# Variants of a minibinder against a Vibrio FluMu protein

The target is the Mu-like prophage FluMu N-terminal domain-containing protein from Vibrio.

Target sequence: MQTILVICAAHSGYRRAGVEFQKGENVFAGDSFSDNQIAQIEADPRLKFVLQANAAEITPITQGDNTAGLLDSTGVSTALSFGEAIAQLDRNNPDHFTSAGKPQLGALEPLMQQPLTAKQRDELWEAHNALPDTTQSEG

Starting binder: SRDAAIANKVDDITNPVIEKWRAEKGGIDVKKAMKDVKKELKKNGLGQYYDKYKDSAEDQINAAKADS

Every structure and binding outcome here comes from computation rather than experiment.

Trial 1. N8->F/N15->S edits the binder's helix 1, where N8 hydrogen-bonds to target R16, and N15 rests against target Y14 and bonds to the backbone of R15. The pair seems strongly unfavorable to predicted binding. No reliable pose emerges, perhaps because phenylalanine lacks a polar group and serine lacks asparagine's reach.

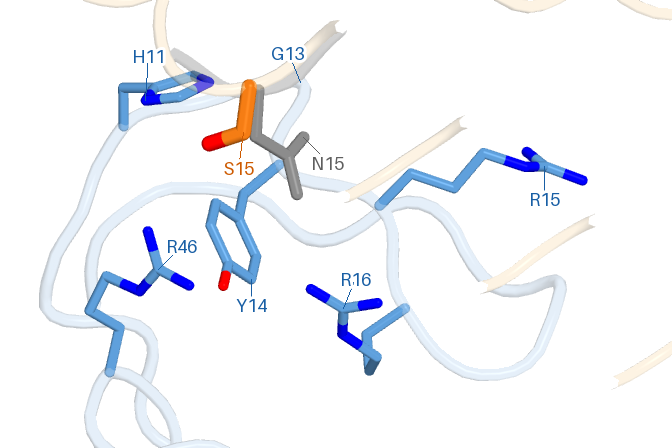
Binder N15->S near target Y14 and R15, with the old side chain gray, the new one orange and target residues blue. Dashes in these pictures mark polar contacts in a single prediction; the text counts only contacts that most of the models share.

Trial 2. N8->D/D67->A replaces the binder's hydrogen-bond partners for target R16 and S12, the latter in helix 3. The predicted call is much reduced binding. The binder's placement becomes uncertain. An acid might be expected to suit arginine, but the lost amide or the lost S12 bond may outweigh any attraction.

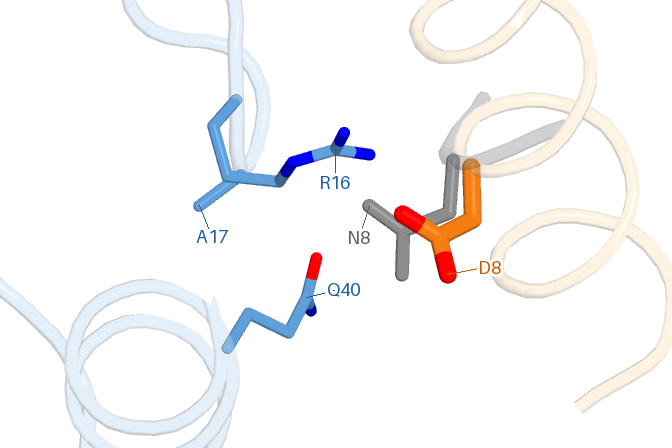
Binder N8->D on the earlier pose, near target R16, A17 and Q40.

Trial 3. N8->I/Q48->K changes the asparagine bonded to target R16 and a helix 3 glutamine with no lasting target contact. The edits greatly weaken modelled binding. No dependable pose results. Since binder Q48 lies outside the interface, losing the small polar side chain at position 8 is the likelier cause.

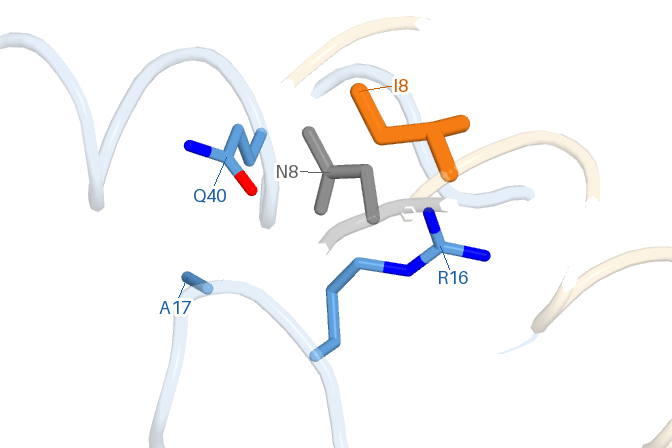
Binder N8->I beside target R16, A17 and Q40.

Trial 4. D12->N/A64->E alters a helix 1 acid paired with target R16 and a helix 3 alanine whose backbone bonds to that of target S12. Following these edits, the target is expected to be bound less well than by the starting design. The pose shifts: binder N12 only grazes target Q40, while E64 meets target H11 and forms a salt bridge with R46. Binder N8 trades target R16 for A17 and N36, and binder N15 leaves target Y14. The new contacts apparently fail to repay those lost.

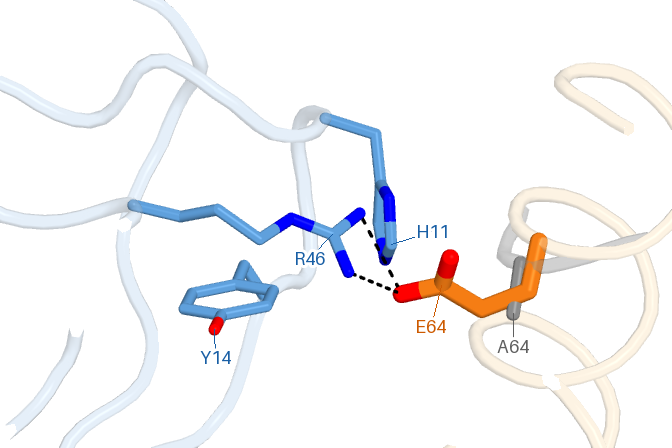
Binder A64->E with target H11, Y14 and R46.

Trial 5. S56->T/D59->H edits helix 3, where S56 hydrogen-bonds to target R15 and D59 hardly reaches target E20. The computed outcome is a far more stable complex, and both edits are carried forward. T56 now lies against target R15, and H59 hydrogen-bonds to target E20, although binder N8 loses its bonds to target R16. Threonine's methyl group may add packing, and histidine may replace repulsion between acids with a useful bond. Neither edit is tested alone.

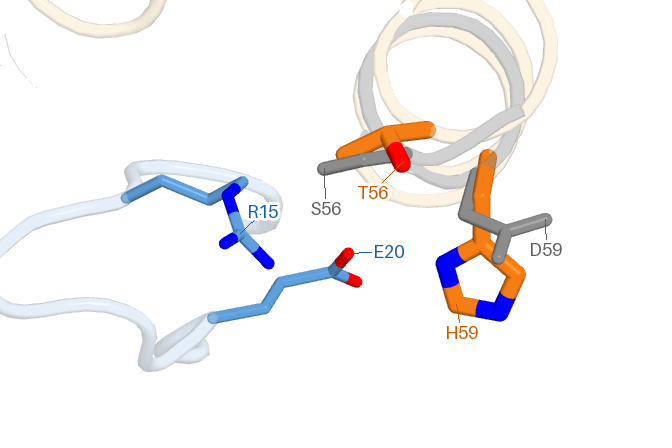
Binder S56->T/D59->H with target R15 and E20.

Trial 6. N8->M/E19->W edits helix 1 of the best design so far, where N8 now hydrogen-bonds to target Q40 and E19 forms a salt bridge with target R46. The combination appears highly unfavorable to predicted binding. The model finds no convincing pose, possibly because these bulky, largely nonpolar side chains suit neither polar partner.

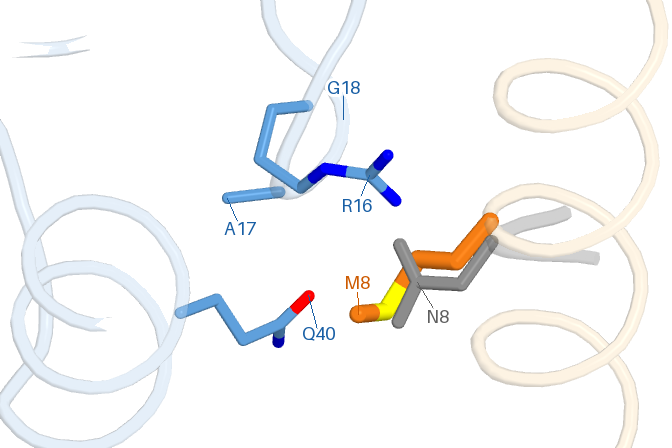
Binder N8->M on the earlier pose, near target R16 and Q40.

Trial 7. R22->W/D67->Y introduces aromatic rings in helices 1 and 3. Binder R22 touches target H11 near the like charge of K23, and binder D67 touches and hydrogen-bonds to target S12. The prediction is sharply reduced binding. W22 keeps no persistent contact, while binder E19 moves against target H11. Y67 still touches target S12 but without the hydrogen bond. Either ring may be too large for its site.

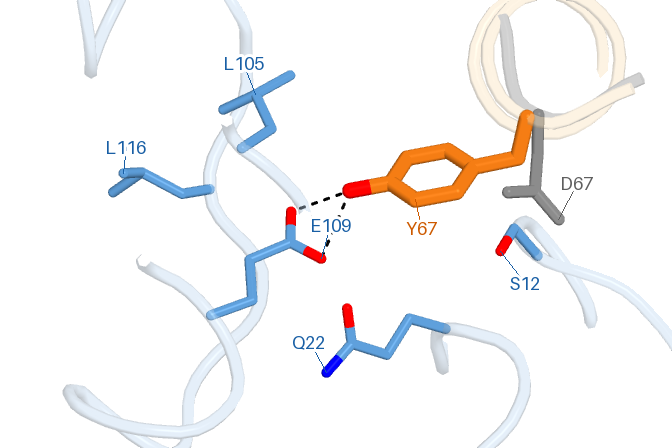
Binder D67->Y with target S12 and Q22.

Trial 8. D12->Q/E19->A neutralizes the binder acids that pair with target R16 and R46. This severely weakens computed binding. No trustworthy pose remains, which suggests that charge pairing matters at one or both sites.

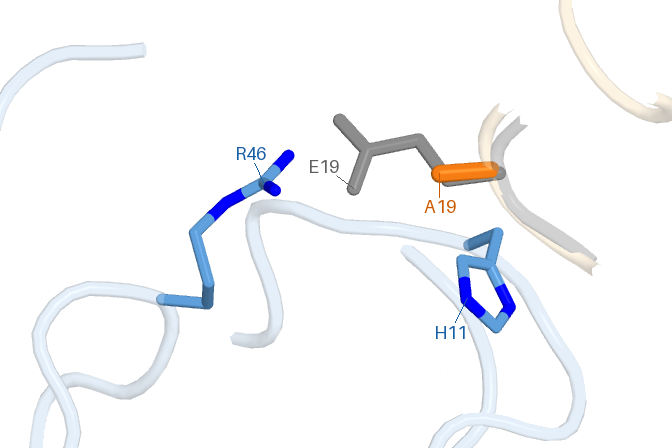
Binder E19->A on the earlier pose, near target H11 and R46.

Trial 9. N8->S/D11->A shortens the asparagine bonded to target Q40 and removes a helix 1 acid that lies against target R15 in a salt bridge. After these edits, the target is predicted to be bound far worse than by the best design so far. The binder has no well-defined placement. Serine may be too short for its partner, and alanine cannot balance arginine's charge.

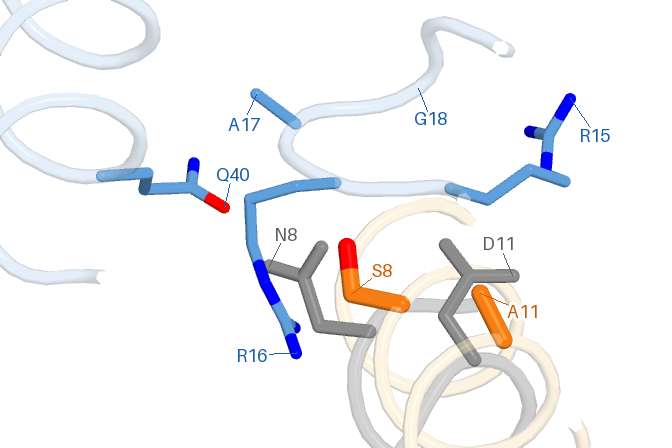
Binder N8->S/D11->A on the earlier pose, near target R15, R16 and Q40.

Trial 10. N15->E/Q60->F replaces amides that hydrogen-bond to the target's backbone. Binder N15 bonds with target H11 and R15 and touches Y14, while Q60, in helix 3, bonds to target G13 and contacts G13 and R15. The modelled outcome is a greatly destabilized complex. In a different pose, E15 pairs with target R15, and F60 spreads over target R15, R16, G18, V19 and E20. Broad contact seems a poor substitute for directional hydrogen bonds.

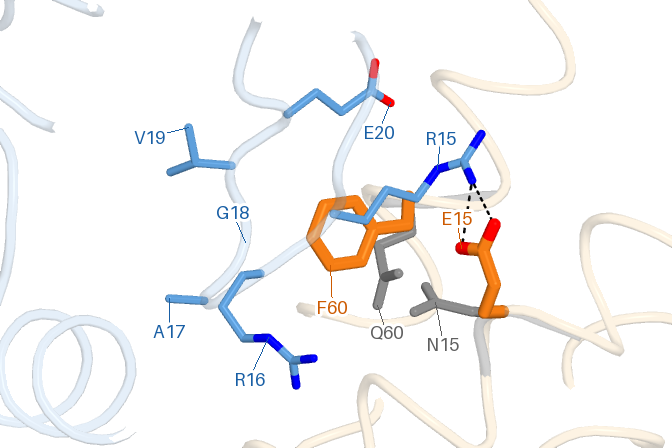
Binder N15->E/Q60->F with the target stretch from R15 to E20.

Trial 11. I18->Y/A64->L enlarges a helix 1 residue resting on target H11 and the alanine whose backbone bonds to target S12. In the best design so far, the pair looks very unfavorable to predicted binding. Both new side chains touch target H11, but the S12 bond disappears. Binder N8 and Q60 find new hydrogen bonds, while R22 leaves target H11 and T56 leaves target R15. Crowding around the histidine plausibly disturbs the wider fit.

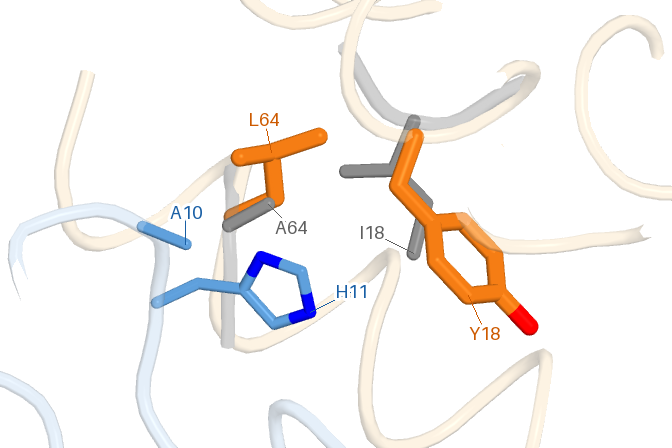
Binder I18->Y/A64->L with target A10 and H11.

Trial 12. D12->E/A64->L lengthens the acid paired with target R16 and enlarges the alanine beside target S12. The predicted call is a large loss of binding. No pose can be assigned with confidence. Because charge is preserved, geometry is the likely problem, whether glutamate's extra length or leucine's bulk.

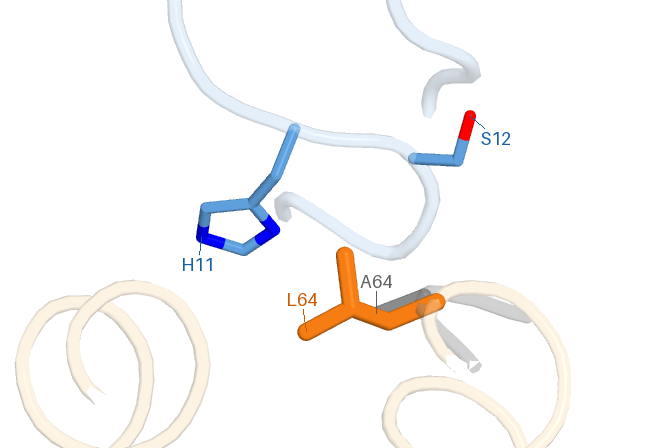
Binder A64->L on the earlier pose, near target H11 and S12.

Trial 13. I18->T/E19->W changes binder neighbors that lean on target H11 and pair with target R46, respectively. The edits greatly weaken predicted binding. The complex has no reliable arrangement. Threonine offers the histidine less nonpolar surface, and tryptophan may be hard to accommodate, as trial 6 also suggests.

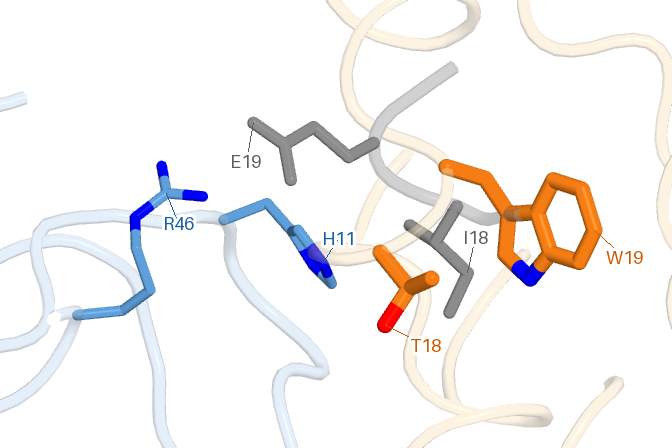
Binder I18->T/E19->W on the earlier pose, near target H11 and R46.

Trial 14. H59->D/Q60->F replaces the binder's hydrogen-bond partners for target E20 and the G13 backbone. With these edits, the target is expected to be held much less well than by the best design so far. The pose is unresolved. Aspartate may repel target E20, and phenylalanine cannot supply glutamine's hydrogen bond.

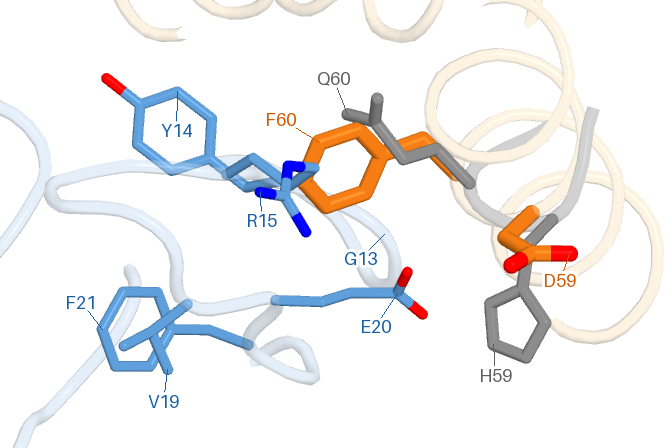
Binder H59->D/Q60->F on the earlier pose, near target G13, R15 and E20.

Trial 15. T56->Y/D67->S enlarges the threonine lying on target R15 and shortens the acid bonded to target S12. The computed outcome is a far less stable complex. The binder sits differently, with Y56 hydrogen-bonded to target Q40 and S67 lacking a regular partner. Tyrosine may not fit threonine's space, and serine may fall short of target S12.

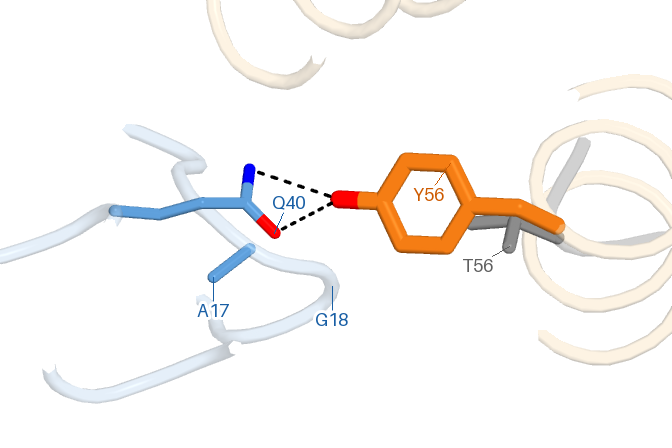
Binder T56->Y with target A17, G18 and Q40.

Trial 16. E19->H/R22->L replaces the acid paired with target R46 and the arginine that touches target H11 near K23. The pair seems favorable to predicted binding, and both edits are kept. H19 gives up the salt bridge and only brushes target H11, while L22 nestles against that histidine. Leucine plausibly preserves the packing without repelling target K23, although its share of the gain cannot be separated from that of H19.

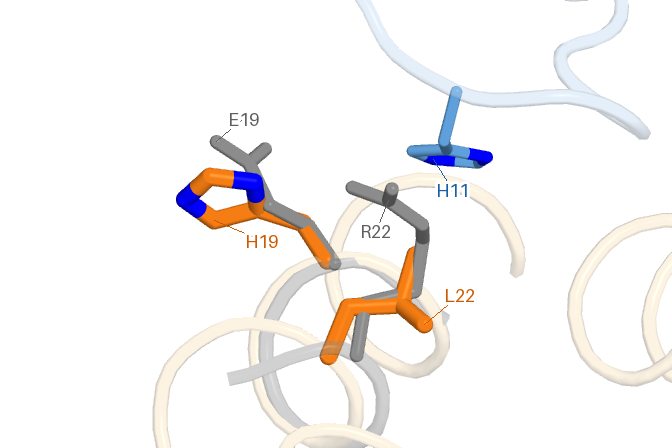
Binder E19->H/R22->L with target H11.

The best design overall carries E19->H/R22->L/S56->T/D59->H. Its interface is confidently modelled, and it is predicted to bind far better than the starting design.

Final binder: SRDAAIANKVDDITNPVIHKWLAEKGGIDVKKAMKDVKKELKKNGLGQYYDKYKDTAEHQINAAKADS

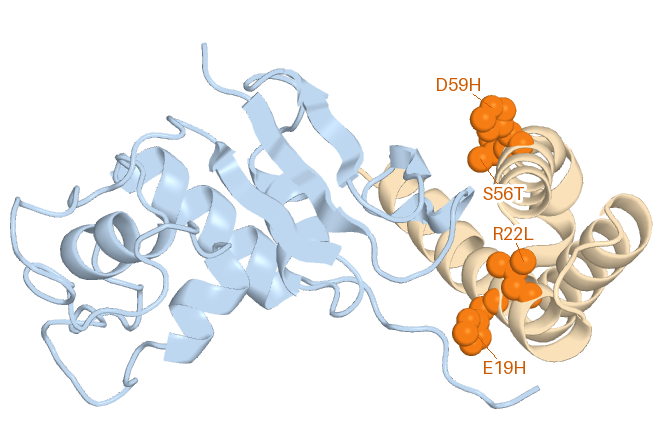
The final complex, with the target pale blue, the binder pale orange and side chains that differ from the start as orange spheres.

The predictions favor a binder whose helices 1 and 3 meet the target's H11 to E20 segment with closely fitted, mostly polar side chains. Aspartates at binder positions 11 and 12 pair with target R15 and R16. The amides of binder N15 and Q60 bond to the target's backbone, N8 bonds to target Q40, and a small A64 and an acidic D67 hold target S12. Because all edits come in pairs, these individual preferences remain inferences.

Moderately sized side chains suit the packing sites: binder I18 and L22 on target H11, and T56 on target R15. The favored designs also place a hydrogen-bonding histidine at position 59, opposite target E20, while the salt bridge to target R46 appears dispensable. The predictions argue against like charges near target E20 and K23, against replacing the interface amides or aspartates, and against added bulk at position 64. Every variant that introduces phenylalanine, tyrosine or tryptophan is predicted to bind far worse.